Engineer: The target is an RNA polymerase sigma factor from Actinomycetota, possibly just one domain of it: MDDALSDVQLLAHVREGDRGALHELFLRHEAWVAARVRRRCADPDVVDEVVQDTFLTVWRSADRYSGSGDVAAWIWGIAIRTLLHRLRPRKSVLHRLTHLRTEHDPSAEEAVLERLEHSDAGRALARLSPELRAVVQATVLDGLTTREAATLLGIPAGTVKSRMSRARTELKEALL

The starting design is a 68-residue minibinder: MSEELKEEFREALIRLADKIEERIDPDDDGDMRDFIRAIFIIGSVIKRIDEVSAEEAREMIAEIREYL

Here is the predicted structure of the unmutated complex.
Amino acid sequence: MDDALSDVQLLAHVREGDRGALHELFLRHEAWVAARVRRRCADPDVVDEVVQDTFLTVWRSADRYSGSGDVAAWIWGIAIRTLLHRLRPRKSVLHRLTHLRTEHDPSAEEAVLERLEHSDAGRALARLSPELRAVVQATVLDGLTTREAATLLGIPAGTVKSRMSRARTELKEALL
Amino acid sequence: MSEELKEEFREALIRLADKIEERIDPDDDGDMRDFIRAIFIIGSVIKRIDEVSAEEAREMIAEIREYL
């Protein structure tokens, strides 16, 4: 029958290991997912990889669909998180920057990272207003989540987020 | 290193920071924290660019361009 199974029914079969049901979900949803991903990323190889990884995640996580809400929206949530994860810089690029050898002392590589980061961070932080400095210290330097920082500082979580956004802009201008 | 290579490296570093910013979710706490850490790292390298060897600068430019 040409419309025998709904997306919810197909997803239930995926949970049972039915690869044909996964293939049918792919056929139904791949084109529009790819089109939406393409609007956010011009590299066609990345688009293809995100679409493929999205449906692998559907396979692995079908039991985590709540049973309520639109399956297509759930699939899109997976796709956009997959895209953003792939577009993050690999840690190796930033790691290489922190371990650059100077012309004078390649053996001091570990110590150079701490000196460069600490000295420049201290000066940049001193130029921020006290309110912006406090949220950067709590989140970036002390490793607190937005909610933990909000509790510590006695401000709403939305205020932590807005101050971090302003700090980002000011730190870019000061350091870059 | 030459002034030409120094400027090429500085430009690559600035483009790296801009590209990272384009690719983060500003509502994700981890992404915002990671980006601000990246600004500190990149900024430190820019400030000390005269201390970087020409060979390391060329290697880093190539690696940054691959990310871009």

Where does it sit?

Analyst: Its second helix lies along a mostly helical site, meeting the target's hydrophobic Val140, Leu171 and Leu175, with basic Arg168 and Lys172 alongside. Other contacts reach the target from Leu87 to Glu103. All structures and outcomes here are computed, not measured. Each variant is compared with the parent, the best design so far, and any residue numbered above 68 is the target's.

Engineer: Take R33L+S53H. Binder Arg33, in the second helix, rests against target Thr139 and Val140, and Ser53, in a loop, touches Glu103.

Analyst: It comes out behind in the prediction. Leu33 keeps the same partners, and His53 spreads across Arg101 to Glu103, hydrogen bonding to the backbone of Thr102. But binder Asp29 loses Thr146, and Arg37 no longer lies against Val140. Those losses may outweigh the gains.

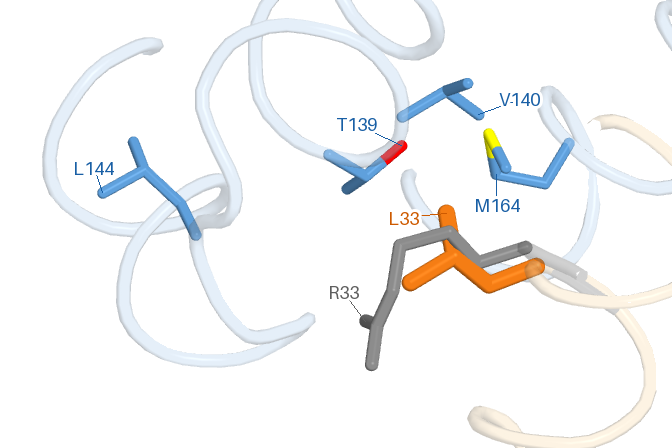
R33L near target Thr139, Val140, Leu144 and Met164, with the old side chain gray, the new one orange and target residues blue. In every panel, a dashed line is a polar contact in that particular model; the discussion ignores those that don't recur across predictions.

Engineer: What about R48V+E59Q? Arg48, in the second helix, is near the like-charged target Arg123, while Glu59, in the third, forms a salt bridge with Arg96.

Analyst: This variant falls behind, and the prediction cannot place it reliably. Losing the salt bridge might cost more than removing the repulsion gains, or valine may suit the helix poorly.

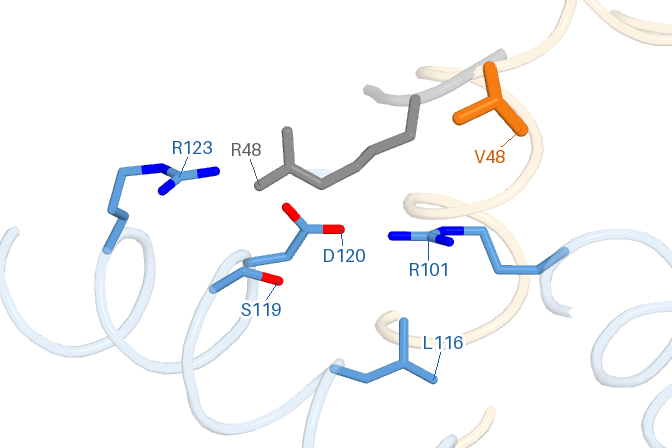
R48V with target Arg101, Leu116, Asp120 and Arg123.

Engineer: And F35E+R37E, both in the second helix? Phe35 leans on target Arg168. Arg37 touches Val140 and hydrogen bonds to its backbone.

Analyst: The prediction puts it level with the parent. Glu35 stays against Arg168 and adds a salt bridge, while Glu37 only grazes Val140. A gain at one position may offset a loss at the other.

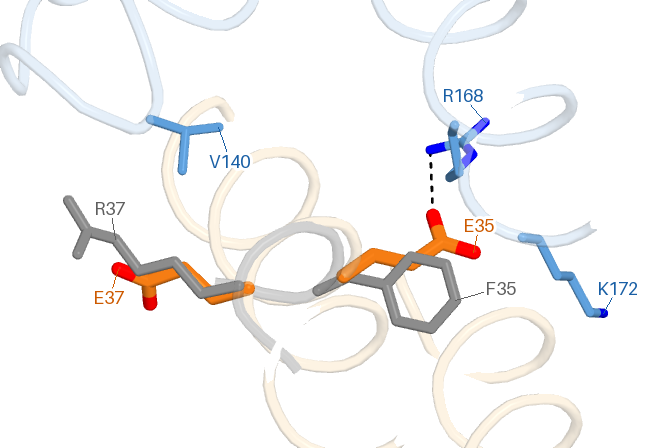
F35E+R37E beside target Val140, Arg168 and Lys172.

Engineer: How does I14V+R37L fare? Ile14, in the first helix, has no regular partner on the target, and Arg37 has those same Val140 contacts.

Analyst: Again there is little change. Val14 stays out of the interface, and Leu37 touches Glu109 and Val140 without the hydrogen bond. That bond seems dispensable in this parent.

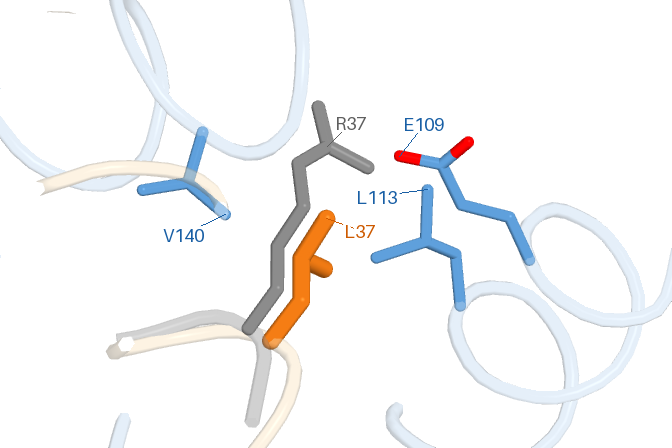
R37L among target Glu109, Leu113 and Val140.

Engineer: Consider E21M+E51Y. Glu21, in the first helix, forms salt bridges with target Arg168 and Lys172. Glu51, in the second, touches Thr102 and shares a backbone hydrogen bond with Glu103.

Analyst: It lands far behind, with no dependable predicted placement. Methionine cannot pair with those positive charges, a plausible cause, though the bulky tyrosine could also contribute.

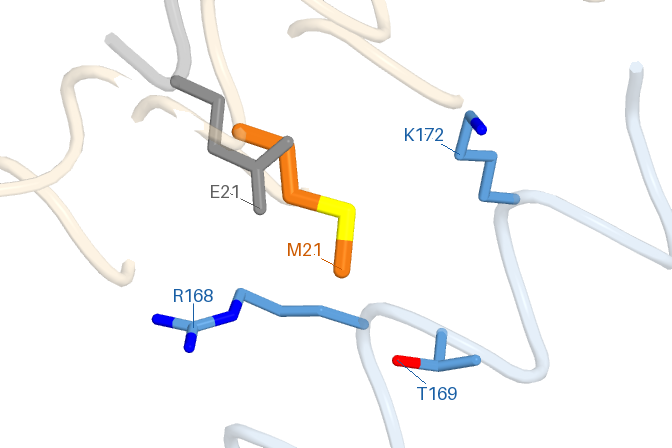
E21M near target Arg168, Thr169 and Lys172.

Engineer: What happens with M32E+R33Q? In the second helix, Met32 lies against target Met164 and Arg168, and Arg33 against Thr139 and Val140.

Analyst: This one comes out ahead in the prediction and becomes the parent. Glu32 keeps methionine's partners, adds Ser165 and forms a salt bridge with Arg168. Gln33 holds the old contacts, and binder Asp29 pairs with Lys161 while losing a hydrogen bond to the Thr146 backbone. Adding an acid and removing a positive charge probably suits this basic patch, but neither mutation can take the credit alone.

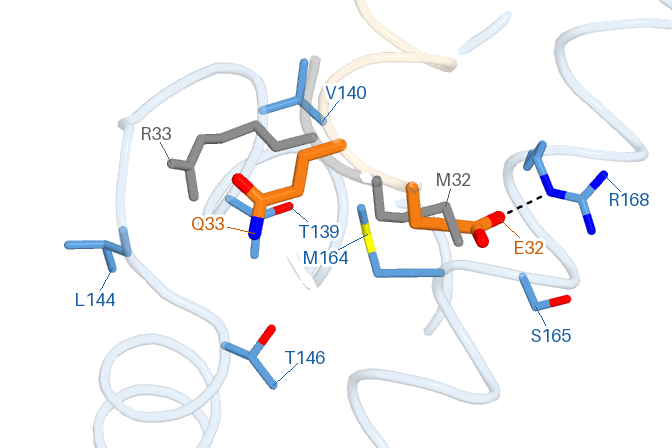
M32E+R33Q with target Thr139, Val140, Met164, Ser165 and Arg168.

Engineer: Then L16F? In this parent, Leu16 of the first helix just brushes target Val93, Leu94 and Leu97.

Analyst: It is about even with the parent. The larger ring settles against those same residues, and binder Ile20 and Asp31 pick up Arg90. Extra contact with this stretch apparently adds little, so Leu16 stays.

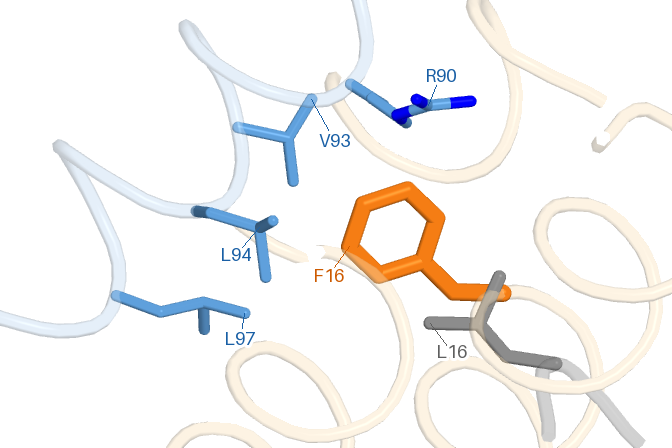
L16F beside target Arg90, Val93, Leu94 and Leu97.

Engineer: And L13A? Leu13, in the same helix, rests on target Leu97.

Analyst: The prediction puts it ahead, so it is the new parent. Ala13 leaves the interface and the binder repositions. Ala38 and Val45 let go of target Leu94 and Leu97, Ile39 gains Leu171, and Arg10 hydrogen bonds to the Leu176 backbone. Binder Lys47 also moves clear of the like-charged Arg123. The benefit may come from the new seating, though the contacts leave the cause uncertain.

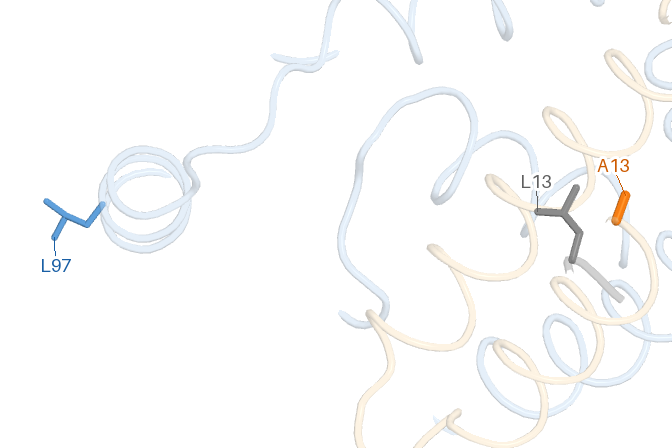
L13A next to target Leu97.

Engineer: What of R23E+E51L? Arg23 in the first helix and Glu51 in the second now have no consistent target partners.

Analyst: The result is a near tie. The binder sits differently, but neither new side chain engages the target, and the parent stands.

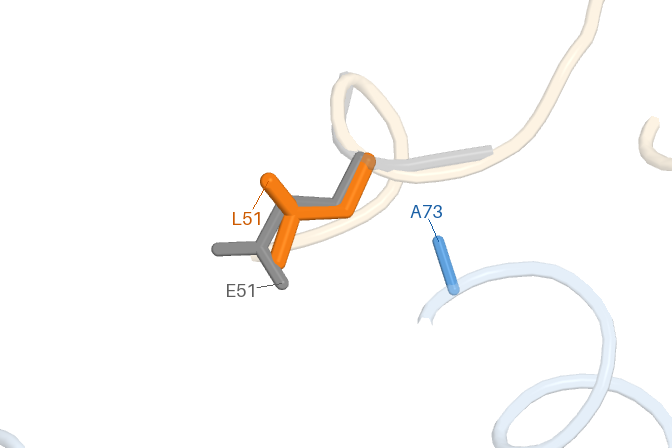
E51L near target Ala73, with the old binder superimposed on the new pose.

Engineer: Take E21F+E32M. Glu21 bridges to target Arg168 and Lys172, while Glu32 pairs with Arg168 and touches Met164 and Ser165.

Analyst: It drops far behind, and no trustworthy arrangement emerges. Both acids facing Arg168 are gone. The starting design docks with Met32, so suspicion falls more on position 21.

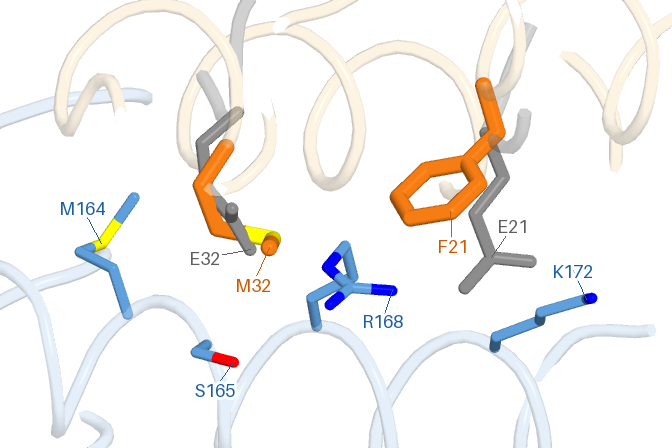
E21F+E32M by target Met164, Ser165, Arg168 and Lys172, with the variant overlaid on the earlier design's pose.

Engineer: How about A13L+D28E? Neither Ala13 nor the loop residue Asp28 keeps contact with the target.

Analyst: It finishes roughly level, so the parent stays. The binder moves, Leu13 regains Leu97, and Glu28 remains free. Binder Gln33 hydrogen bonds to the Leu144 backbone and Ile36 gains Val136 and Leu171, while Arg10 loses its bond. Leucine is therefore not always a liability at 13, at least alongside Glu28.

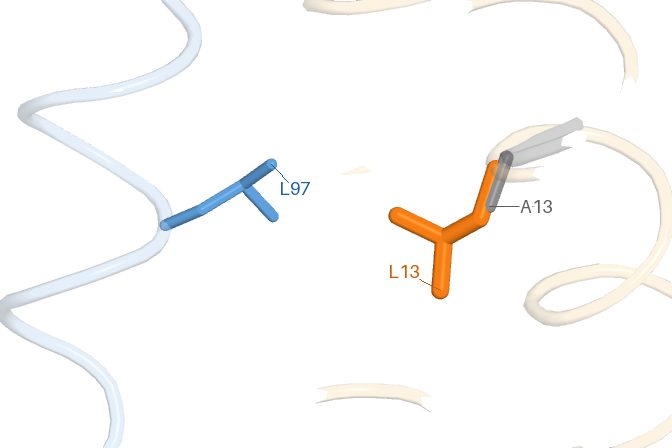
A13L beside target Leu97, with the old binder superimposed on the new pose.

Engineer: And E21L by itself? Glu21 still has its salt bridges to target Arg168 and Lys172.

Analyst: Far behind in the prediction, with no reliable docking. This isolates the position. Variants with methionine, phenylalanine or leucine here all fall far back, which suggests that hydrophobic contact cannot replace the charge pairing.

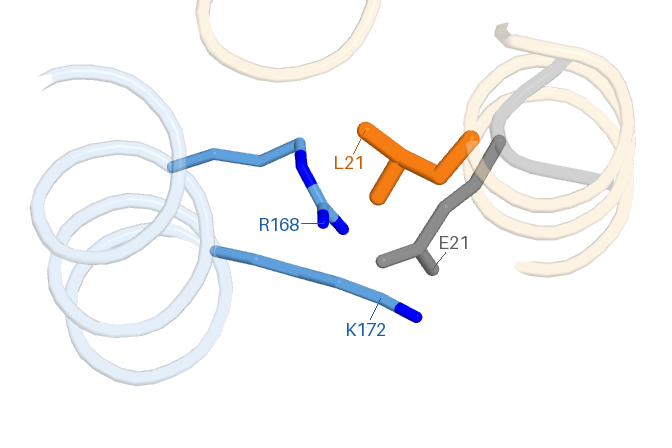
E21L by target Arg168 and Lys172, with the variant overlaid on the earlier design's pose.

Engineer: What does G43L do? Gly43, in the second helix, lightly touches target Leu175 and Leu176.

Analyst: It trails the parent by a wide margin, and its placement is uncertain. Glycine has no side chain and probably lets the helix lie close to the target, where leucine would crowd it.

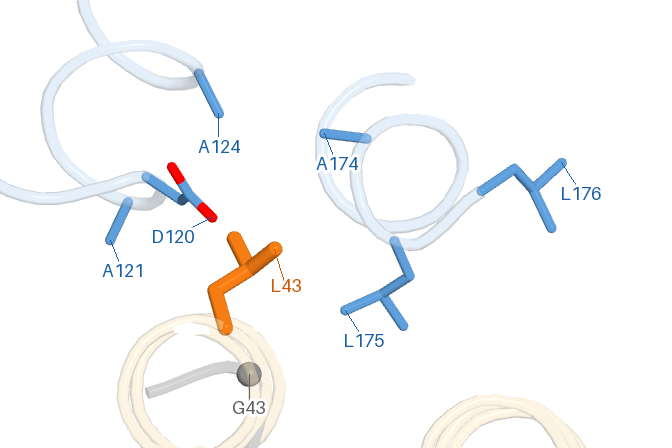
G43L among target Asp120, Ala121, Ala124, Ala174, Leu175 and Leu176.

Engineer: Consider R37E+R48K. Arg37 lies against target Val140, and Arg48 now has no lasting contact.

Analyst: That comes out far behind. The binder changes position, yet Glu37 still touches Val140 and Lys48 stays free, so the contacts do not explain the drop. R37E was tolerated with F35E in an earlier parent, so its effect may depend on context, or Lys48 may be responsible.

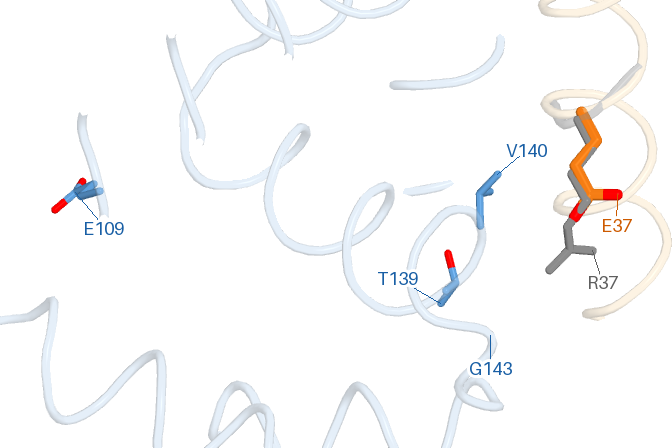
R37E with target Glu109, Thr139, Val140 and Gly143.

Engineer: And I20L+R23E? Both Ile20 and Arg23 are in the first helix, without regular target contacts.

Analyst: The variant moves ahead in the prediction and becomes the parent. The binder adjusts its position and Arg10 loses its bond to Leu176, but neither new residue engages the target. The effect is presumably indirect, perhaps through helix packing or overall charge. R23E made little difference when paired with E51L, which hints at Leu20 without isolating it.

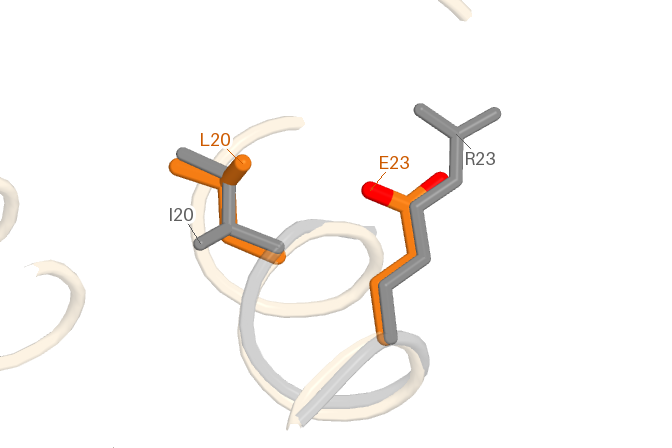
I20L+R23E with the old binder superimposed on the new pose and no target residue near enough to draw.

Engineer: What about I24V? Ile24, in the loop after the first helix, rests against target Arg168.

Analyst: It ends up behind. Valine, a carbon shorter, only skims Arg168, and binder Ile39 loses Leu175. Isoleucine's extra reach probably helps support the arginine side chain.

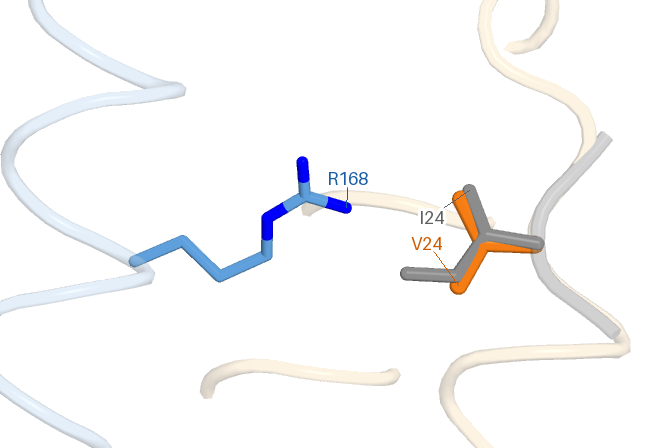
I24V beside target Arg168, with the old binder superimposed on the new pose.

Engineer: Which design is best overall?

Analyst: The one carrying L13A+I20L+R23E+M32E+R33Q. It comes out far ahead of the start in the prediction, and its interface is modelled with confidence. Its sequence is: MSEELKEEFREAAIRLADKLEEEIDPDDDGDEQDFIRAIFIIGSVIKRIDEVSAEEAREMIAEIREYL

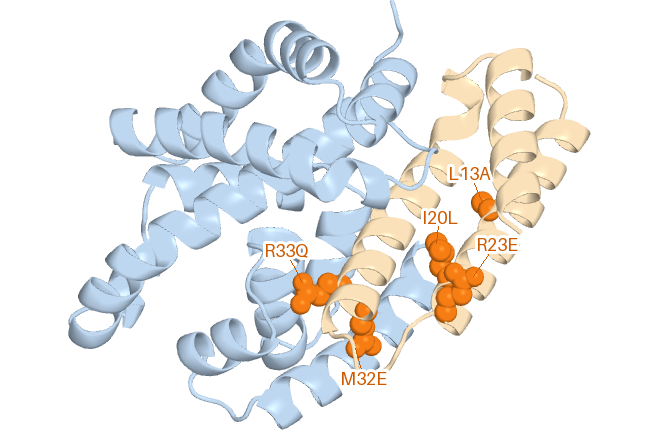
The whole final complex, with the target pale blue, the binder pale orange and side chains that differ from the start as orange spheres.

Engineer: So what does this target want from a binder?

Analyst: The predictions favor acids facing its basic patch. Binder Glu21, pairing with Arg168 and Lys172, has the strongest support. Around it, Asp18 meets Lys172, Glu32 meets Arg168 and Asp29 meets Lys161, while Ile24 and Phe35 lie against Arg168.

Next to these they favor a hydrophobic face on the second helix: Ile36 against Val140, Ile39 and Phe40 against Leu171 and Leu175, and Ile42 against Leu176. Those positions are never varied, so their case rests on modelled contacts alone. Gln33 and Arg37 cover Thr139 and Val140, whereas the final design does without the stretch around Leu97.

The predictions argue against a hydrophobic residue at 21, bulk at Gly43 and a shorter side chain at 24, and they suggest caution about changing Arg37 and Arg48 together.